# Designing a minibinder against the thioesterase YbgC

The site on the acyl-CoA thioester hydrolase YbgC poses a mixed chemical problem. An exposed strand edge offers backbone groups that need hydrogen-bond partners, while the surface beside it mixes nonpolar side chains with histidines and charged residues. A binder has to pair with the edge and fit the neighboring surface at the same time.

Target sequence: MSQVVSCDTEIRVRYAETDRMGLLHHANYAIYFEAGRTELLRSRGESYREIEDSGFFLVIVNLECKFRQPARYDDLLTLRTSVARVTHVKIVHEYKLMRDGVLLAEGTTTLACVDRDGRPQALPDTLR

Starting binder, 66 residues: GERSRLYGRVVSMRASFREENGKYILRVIYIYRDGDDYVEEIEVYIVVADLKSFFEEFLRVLRRFR

Predicted starting complex, target first:
């Protein structure tokens, strides 16, 4: 196991991401999680585009999110993304979404890998 | 009141898939709370043709709910 890596991503909540009460809509948390794991991979000097160019396509097979306190329009958030577990076939990320050190939401995603035809395959070696 | 509804309407969400008869079934579960008044669980089932479209279909489901 090479290492467990985490990355903090700064996110400013945009008006278009909120409901009429000014609260971040739950669908956008999944998009924030994607941004977080993308930046985590970039912080290691890699990219999902390069991985996909090599014929490996990571797909979400599980997502969980627990909402503790709301995020609001114009909040400045810190999203901490970390690798929680890696197997030969799946990678699990954990997410903590914070505002000024206060945990607003937390979650996980499980990614599996498919080839260009959508058939399951092992993760690329660079992610293991 | 319903602090979760005031701040986001959903207290937790889960999405997963299972394979059935050569098809993928996307299951989305919402847990919706209003303080201690009630808990509501909403389940949505969608047939997805392949795993690569899973995330896009998942986002479409999420956006249907307030």
């Amino acid at each position: 196991m090479s290492q467990v890596v985490s990355c903090d991503t700064e996110i400013r909540v945009r008006y278009a991401e909120t409901d009429r009460m000014g609260l971040l809509h739950h669908a956008n948390y999944a998009i924030y999680f994607e941004a977080g794991r993308t930046e985590l991979l970039r912080s290691r000097g890699e990219s999902y585009r390069e991985i996909e160019d090599s014929g490996f396509f990571l797909v979400i097979v599980n997502l969980e999110c627990k909402f503790r306190q709301p995020a609001r329009y114009d909040d400045l958030l810190t999203l901490r993304t970390s690798v929680a577990r890696v197997t030969h076939v799946k990678i699990v990320h954990e997410y903590k979404l914070m505002r000024d050190g206060v945990l607003l939401a937390e979650g996980t995603t499980t990614l599996a890998c498919v080839d260009r035809d959508g058939r399951p395959q092992a993760l690329p070696d660079t992610l293991r | 009141g319903e602090r979760s509804r005031l701040y986001g309407r959903v207290v937790s969400m889960r999405a997963s898939f299972r394979e059935e008869n050569g098809k993928y079934i996307l299951r989305v579960i919402y847990i919706y709370r209003d303080g201690d008044d009630y808990v509501e669980e909403i389940e949505v089932y969608i047939v997805v043709a392949d795993l690569k479209s899973f995330f896009e279909e998942f986002l479409r489901v999420l956006r249907r709910f307030r």

The binder lays its first strand along target Val61 to Phe67 and rests its helix on the adjoining surface. All structures here are predicted, and every effect on binding is a computed judgment of the interface, with nothing measured. In each step a script mutates the parent sequence, meaning the best binder so far, and the variant is compared with it.

## The paired strand and the C-terminal tail

Step 1 changes methionine 13 to isoleucine and arginine 66 to glutamine. Met13, in the paired strand, contacts target His26, Leu63, Cys65 and Phe67, while Arg66, at the end of the tail, grazes target His25 and His26. Predicted affinity rises, and both mutations enter the parent sequence.

Ile13 keeps the backbone pairing with target Cys65 but packs only against His26 and Phe67. Gln66 brushes target His25, and binder Tyr30 gains a hydrogen bond to target His26. The preference of β-branched isoleucine for strands may help, though neither mutation is tested alone.

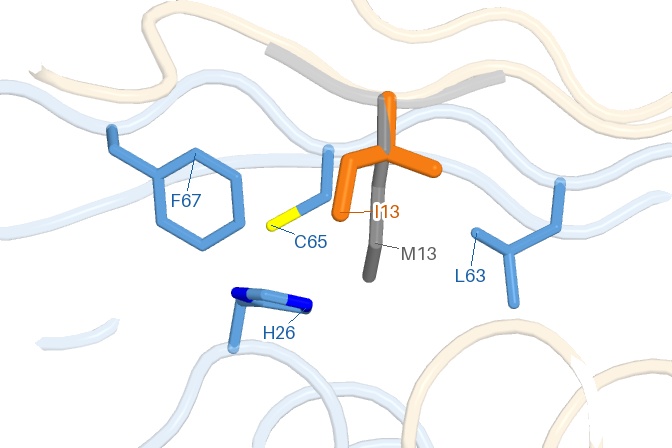
Methionine 13 to isoleucine, with the old side chain gray, the new one orange, and target His26, Leu63, Cys65 and Phe67 blue. The close-ups each come from a single predicted structure, whose polar contacts are dashed; a bond that most other predictions lack is treated as absent in the text.

Step 2 changes glutamine 66 to threonine, at a position in light contact with target His25. The calculation finds little difference, so Gln66 stays. Thr66 makes the same glancing contact, and binder Ser12 now meets target Lys66. The terminal side chain probably contributes little.

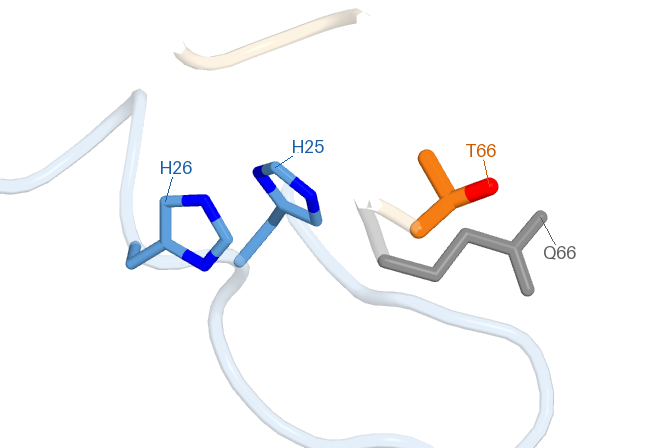
Glutamine 66 to threonine, near target His25 and His26.

## The strand and the ends of the helix

Step 3 changes valine 11 to leucine and lysine 52 to phenylalanine. Val11 pairs with the backbone of target Phe67. Lys52, early in the helix, lies against target Phe57 and hydrogen-bonds to the backbone of target Arg116. The calculation favors the pair, and both are carried forward.

Leu11 preserves the pairing, while Phe52 trades the hydrogen bond for packing across target Phe57, Val59 and Val114. Binder Ser12 gains contact with target Lys66, and binder Leu51 loses target Val114. An aromatic ring plausibly suits this nonpolar patch, although Leu11 may share the credit.

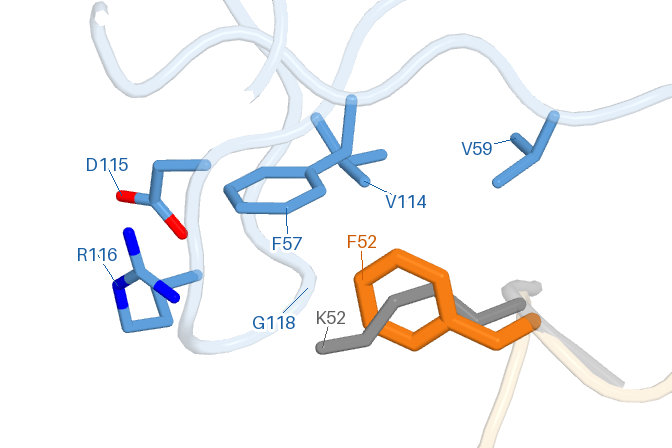
Lysine 52 to phenylalanine, with target Phe57, Val59, Val114 and Arg116.

Step 4 changes arginine 63 to isoleucine, late in the helix, where the arginine only skims target Ala27 and Ile31. Predicted affinity falls, and Arg63 is retained. Ile63 grazes target His25, and the backbone of binder Phe65 loses its hydrogen bond to that histidine. Isoleucine may suit the helix end less well, but these light contacts do not establish the cause.

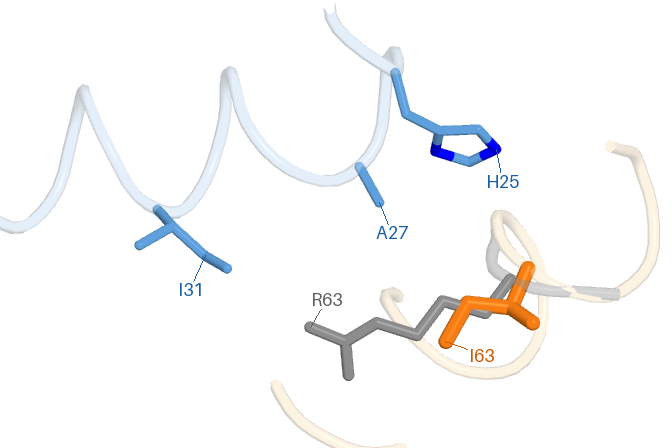
Arginine 63 to isoleucine, beside target His25, Ala27 and Ile31.

## The central strand and helix face

Step 5 changes isoleucine 13 to threonine and leucine 59 to histidine. Ile13 sits against target His26 and Phe67, and Leu59, in the helix, against target Ile31. The variant is strongly disfavored by the calculation and is dropped. No reliable bound arrangement emerges. Both mutations put polar groups into packing positions, which may explain the loss.

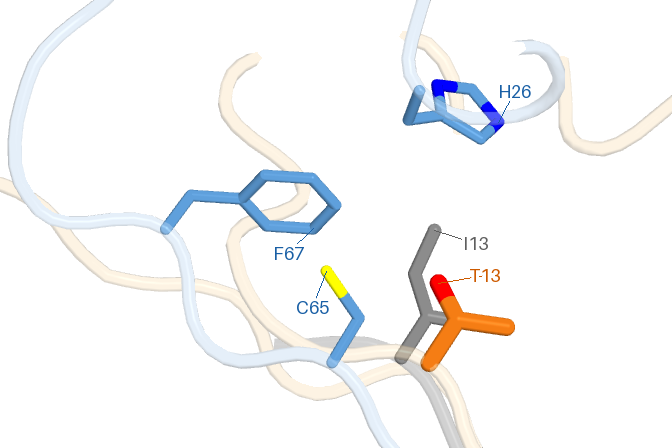
Isoleucine 13 to threonine, with target His26, Cys65 and Phe67.

Step 6 changes alanine 15 to leucine and phenylalanine 54 to tyrosine. The backbone of Ala15 hydrogen-bonds to target Asn62 and Leu63, while Phe54 reaches from the helix to target Ile60 and Val61. Predicted affinity falls sharply, leaving the parent sequence unchanged. The binder's placement becomes uncertain, perhaps because the larger leucine crowds the interface or the tyrosine hydroxyl lacks a partner.

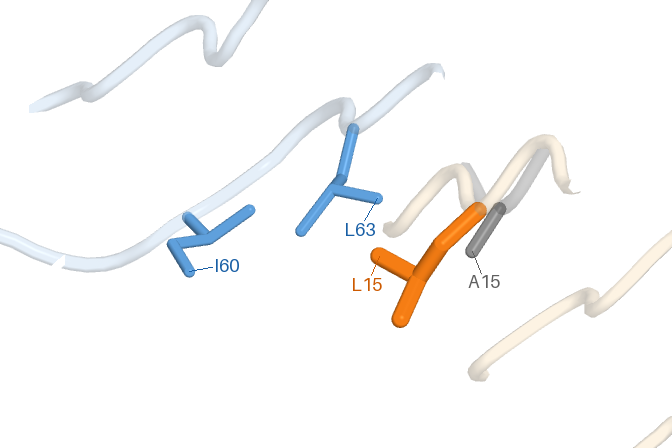
Alanine 15 to leucine, next to target Ile60 and Leu63.

Step 7 changes arginine 14 to aspartate and phenylalanine 55 to valine. Arg14 lies against target Glu64, and Phe55 covers target Ala30 and Ile60. The calculation heavily disfavors the pair, and neither is kept. There is no dependable complex to inspect, but aspartate could repel the glutamate, and valine is probably too short to fill the ring's space.

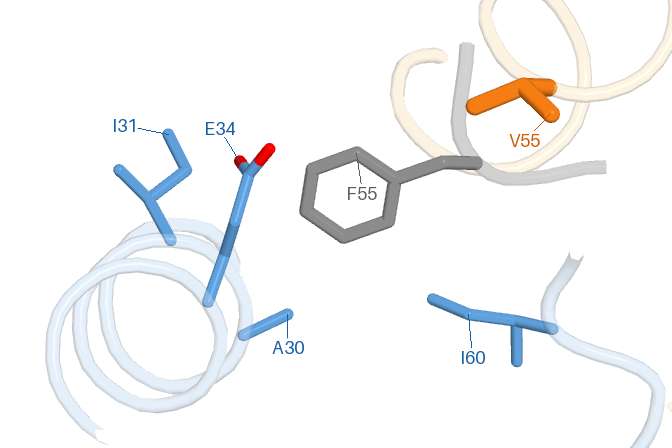
Phenylalanine 55 to valine, with the variant overlaid on the parent's pose near target Ala30, Ile31, Glu34 and Ile60.

Step 8 changes serine 12 to tryptophan and leucine 62 to tyrosine. Ser12 touches target Lys66. Leu62 nestles against target His26 and Ala27, and its backbone hydrogen-bonds to that histidine. A large fall in predicted affinity follows, and the parent sequence stands. The variant has no well-defined position on the target, possibly because one or both rings are too bulky.

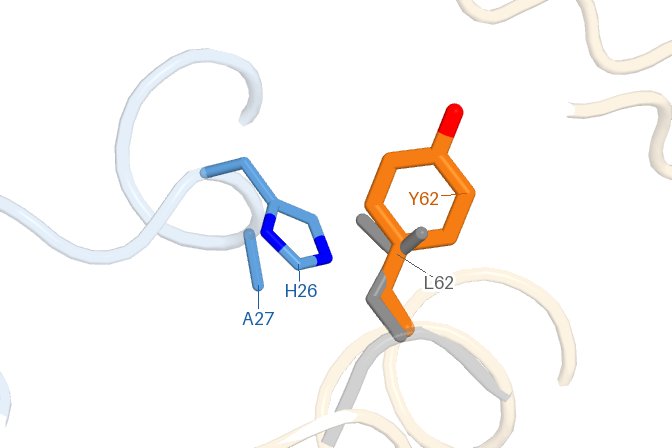
Leucine 62 to tyrosine, beside target His26 and Ala27.

Step 9 changes isoleucine 13 to alanine and phenylalanine 58 to proline. Ile13 contacts target His26 and Phe67, and Phe58, in mid-helix, contacts target Leu63. This combination is strongly disfavored by the calculation and is discarded. Its binding mode is unresolved. Alanine removes packing surface and proline tends to break a helix, so either could be responsible.

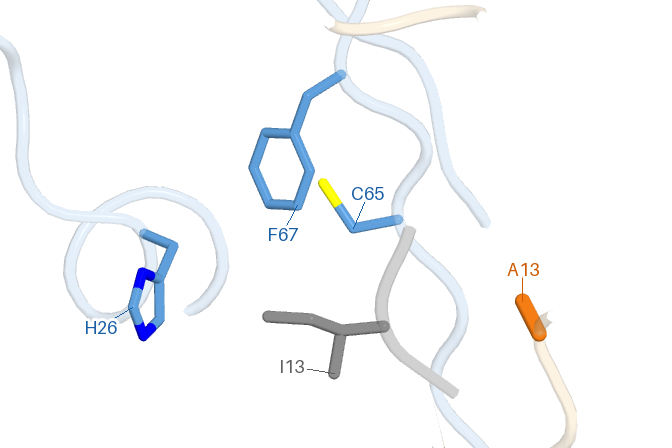
Isoleucine 13 to alanine, superimposed on the parent's pose with target His26, Cys65 and Phe67.

## The start of the strand and the helix face

Step 10 changes valine 10 to tyrosine and leucine 11 to methionine. Both old residues meet target Phe67, Val10 by packing and Leu11 through its backbone. Predicted affinity falls, so neither mutation is adopted. Met11 keeps the pairing and adds packing against target His26 and Phe67, but Tyr10 hardly reaches that phenylalanine. The added contacts apparently do not make up for the fit of valine.

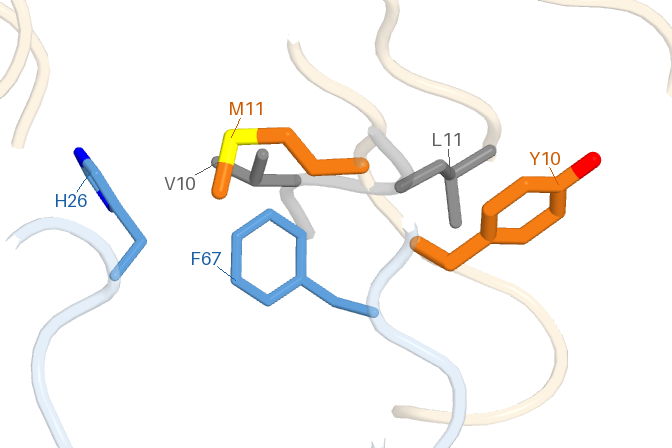
Valine 10 to tyrosine and leucine 11 to methionine, with target His26 and Phe67.

Step 11 changes phenylalanine 58 to leucine, where the ring rests on target Leu63. The mutation is favored by the calculation and joins the parent sequence. Leu58 touches the same target residue, so the contacts alone do not explain the gain. A smaller nonpolar side chain that suits a helix may simply fit more easily.

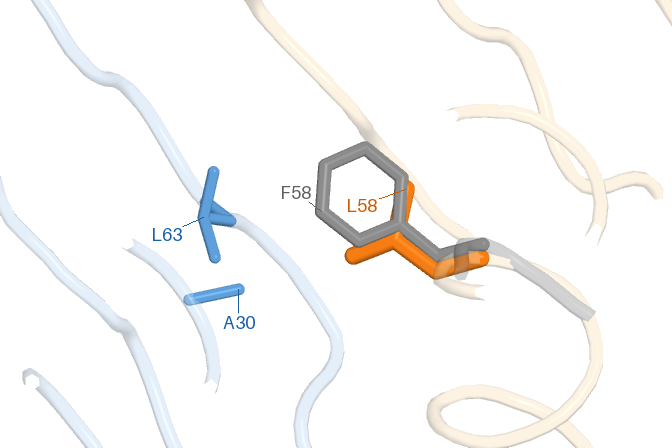
Phenylalanine 58 to leucine, near target Ala30 and Leu63.

Step 12 changes leucine 11 to isoleucine and leucine 62 to glutamine. Leu11 pairs with target Phe67, and Leu62 lies against target His26 and Ala27. Predicted affinity falls steeply, and both leucines stay. The variant cannot be placed with confidence. Loss of nonpolar packing at binder position 62 is a plausible cause, though an effect of Ile11 cannot be excluded.

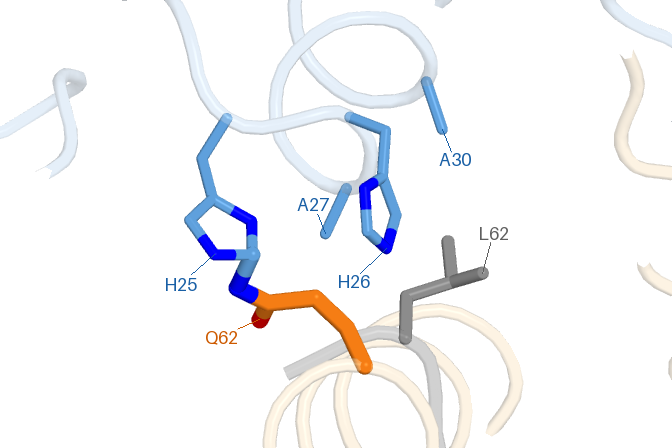
Leucine 62 to glutamine, with target His25, His26, Ala27 and Ala30.

Step 13 changes leucine 11 to tyrosine and leucine 58 to glutamine. These leucines meet target Phe67 and Leu63, respectively. The calculation disfavors the variant by a wide margin, and it is set aside. No trustworthy complex results. An amide would be a poor partner for the target's leucine, and the tyrosine may add a steric cost.

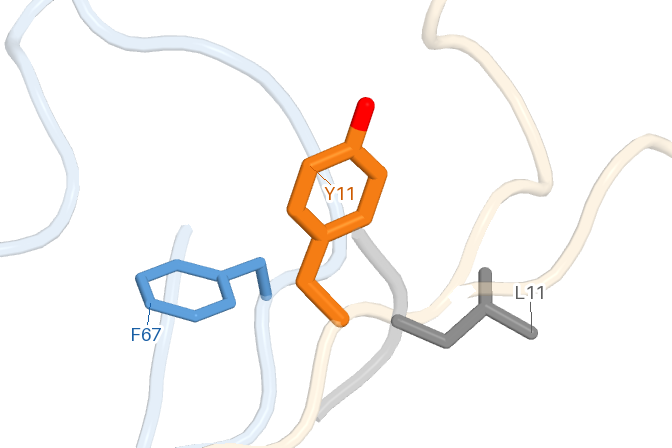
Leucine 11 to tyrosine, beside target Phe67.

## The histidine patch and the central contacts

Step 14 changes tyrosine 30 to alanine and glutamine 66 to aspartate. Tyr30, on the second strand, both packs against and hydrogen-bonds to target His26, while Gln66 skims target His25. Predicted affinity holds about level, and the parent sequence is kept.

Neither new residue has a steady target contact. Binder Leu62 also stops packing against target His26, and binder Phe65 loses its hydrogen bond to target His25. These interactions seem dispensable here, which suggests that losing the same bond does not by itself explain step 4.

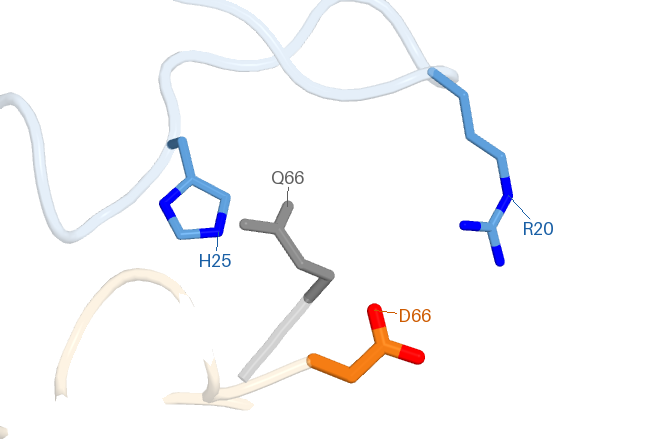
Glutamine 66 to aspartate, with target Arg20 and His25.

Step 15 changes alanine 15 to leucine and phenylalanine 55 to valine. Ala15 bonds through its backbone to target Asn62 and Leu63, and Phe55 contacts target Ala30, Glu34 and Ile60. The pair is strongly disfavored by the calculation and is not retained. The bound geometry is uncertain, with crowding at position 15 and a gap at 55 both possible. Each mutation appeared earlier with another partner, but neither is isolated.

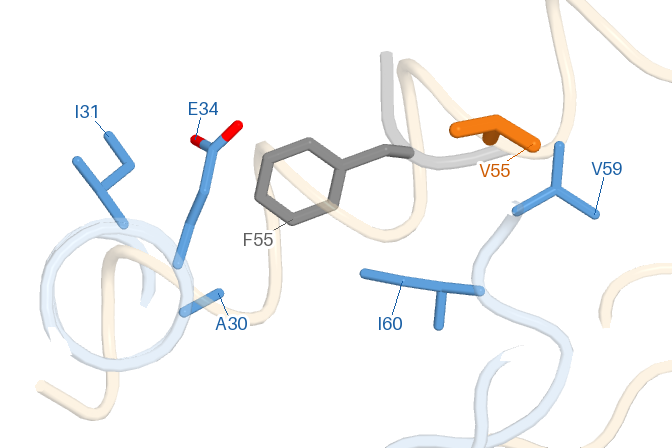
Phenylalanine 55 to valine, overlaid on the parent's pose among target Ala30, Ile31, Glu34, Val59 and Ile60.

## The flanking loops, strand and helix ends

Step 16 changes leucine 6 to valine and valine 10 to threonine. Leu6, in the N-terminal loop, has no consistent partner, while Val10 leans on target Phe67. Predicted affinity falls, and the parent sequence remains. Val6 reaches target Pro70, and Thr10 contacts target Lys66 instead of Phe67. Binder Leu11 now packs against that ring, while binder Phe52 loses target Val59. As in step 10, giving up the Val10 contact may be the cost.

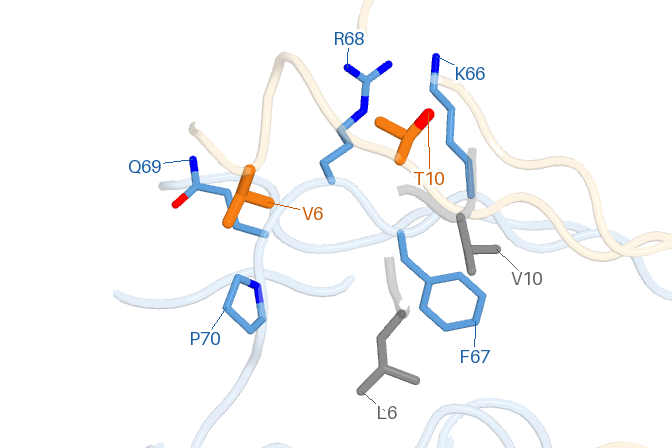
Leucine 6 to valine and valine 10 to threonine, with the old binder laid onto the new pose near target Lys66, Phe67 and Pro70.

Step 17 changes isoleucine 13 to alanine and arginine 63 to phenylalanine. Ile13 packs against target His26 and Phe67, whereas Arg63 only brushes target His25, Ala27 and Ile31. The fall in predicted affinity is large, and both mutations are dropped. No convincing placement is found. Lost packing at position 13 would agree with steps 5 and 9, but replacing Arg63 also carries a cost in step 4.

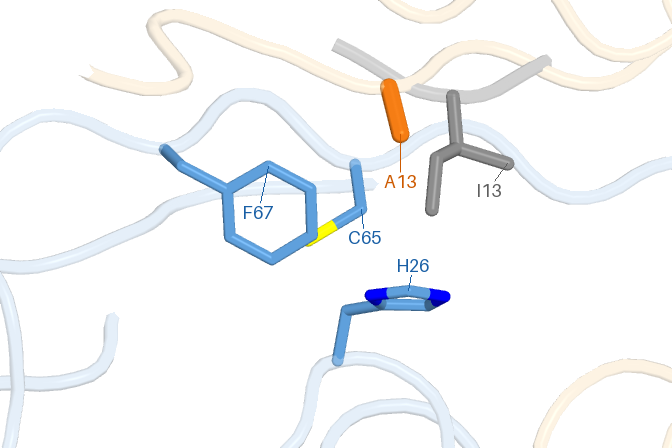
Isoleucine 13 to alanine, set onto the parent's pose beside target His26, Cys65 and Phe67.

Step 18 changes leucine 51 to valine and phenylalanine 65 to valine. Leu51, early in the helix, touches target Val59, and the backbone of Phe65 hydrogen-bonds to target His25. Predicted affinity rises, and both mutations are kept.

Val51 contacts target Val59 and Gly118, and Val65 retains the hydrogen bond while adding packing against target His26. Binder Phe17 also gains contact with target Ile60. Smaller side chains may let the binder settle closer, though their separate contributions are unknown.

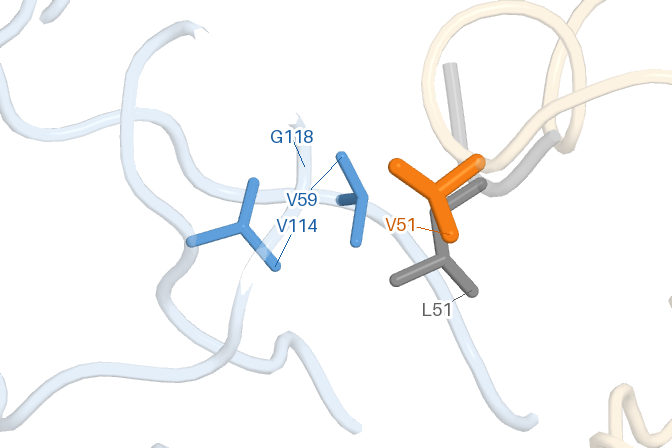
Leucine 51 to valine, with target Val59, Val114 and Gly118.

## The whole interface

The design from step 18 is the best overall. The calculation favors it far above the start, and its interface is predicted with confidence. Its new residues are Leu11, Ile13, Val51, Phe52, Leu58, Val65 and Gln66.

Final binder: GERSRLYGRVLSIRASFREENGKYILRVIYIYRDGDDYVEEIEVYIVVADVFSFFEELLRVLRRVQ

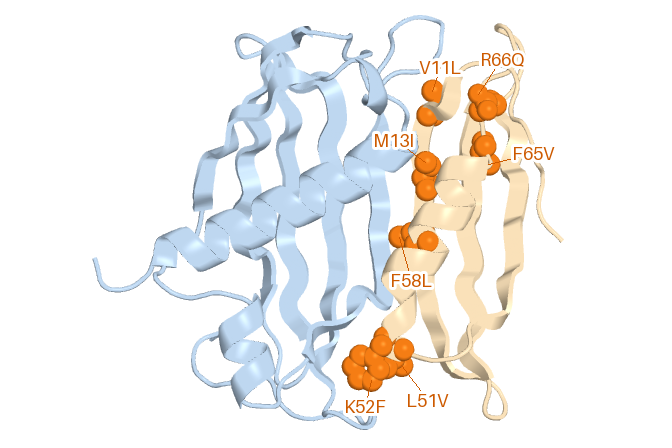
The final complex, with the target pale blue, the binder pale orange and the side chains that differ from the start as orange spheres.

The predictions favor a binder strand whose positions 11, 13, 15 and 17 pair with the backbone of target Phe67, Cys65, Leu63 and Val61. Branched nonpolar side chains at binder positions 10 and 13 cover target Phe67, and the latter also reaches target His26. The best design keeps small residues at 12 and 15, and an arginine at 14 beside target Glu64.

On the binder helix, the predictions favor nonpolar side chains matched in size to their partners. Phe52 lies by target Phe57 and Val114, Phe54 and Phe55 over target Ile60, and leucines 58, 59 and 62 against target Leu63, Ile31 and Ala27, respectively. Compact valines at binder positions 51 and 65 are favored together, and position 66 tolerates several polar residues.

The changes to avoid, on these predictions, are polar side chains at binder positions 10, 13, 58, 59 and 62, much smaller ones at 13 and 55, added bulk at 12, 15 and 62, a hydroxyl on Phe54, an acid at 14, proline in the helix, and nonpolar replacements for Arg63. Most of these warnings come from paired mutations, so they apply more firmly to the combinations than to any single position.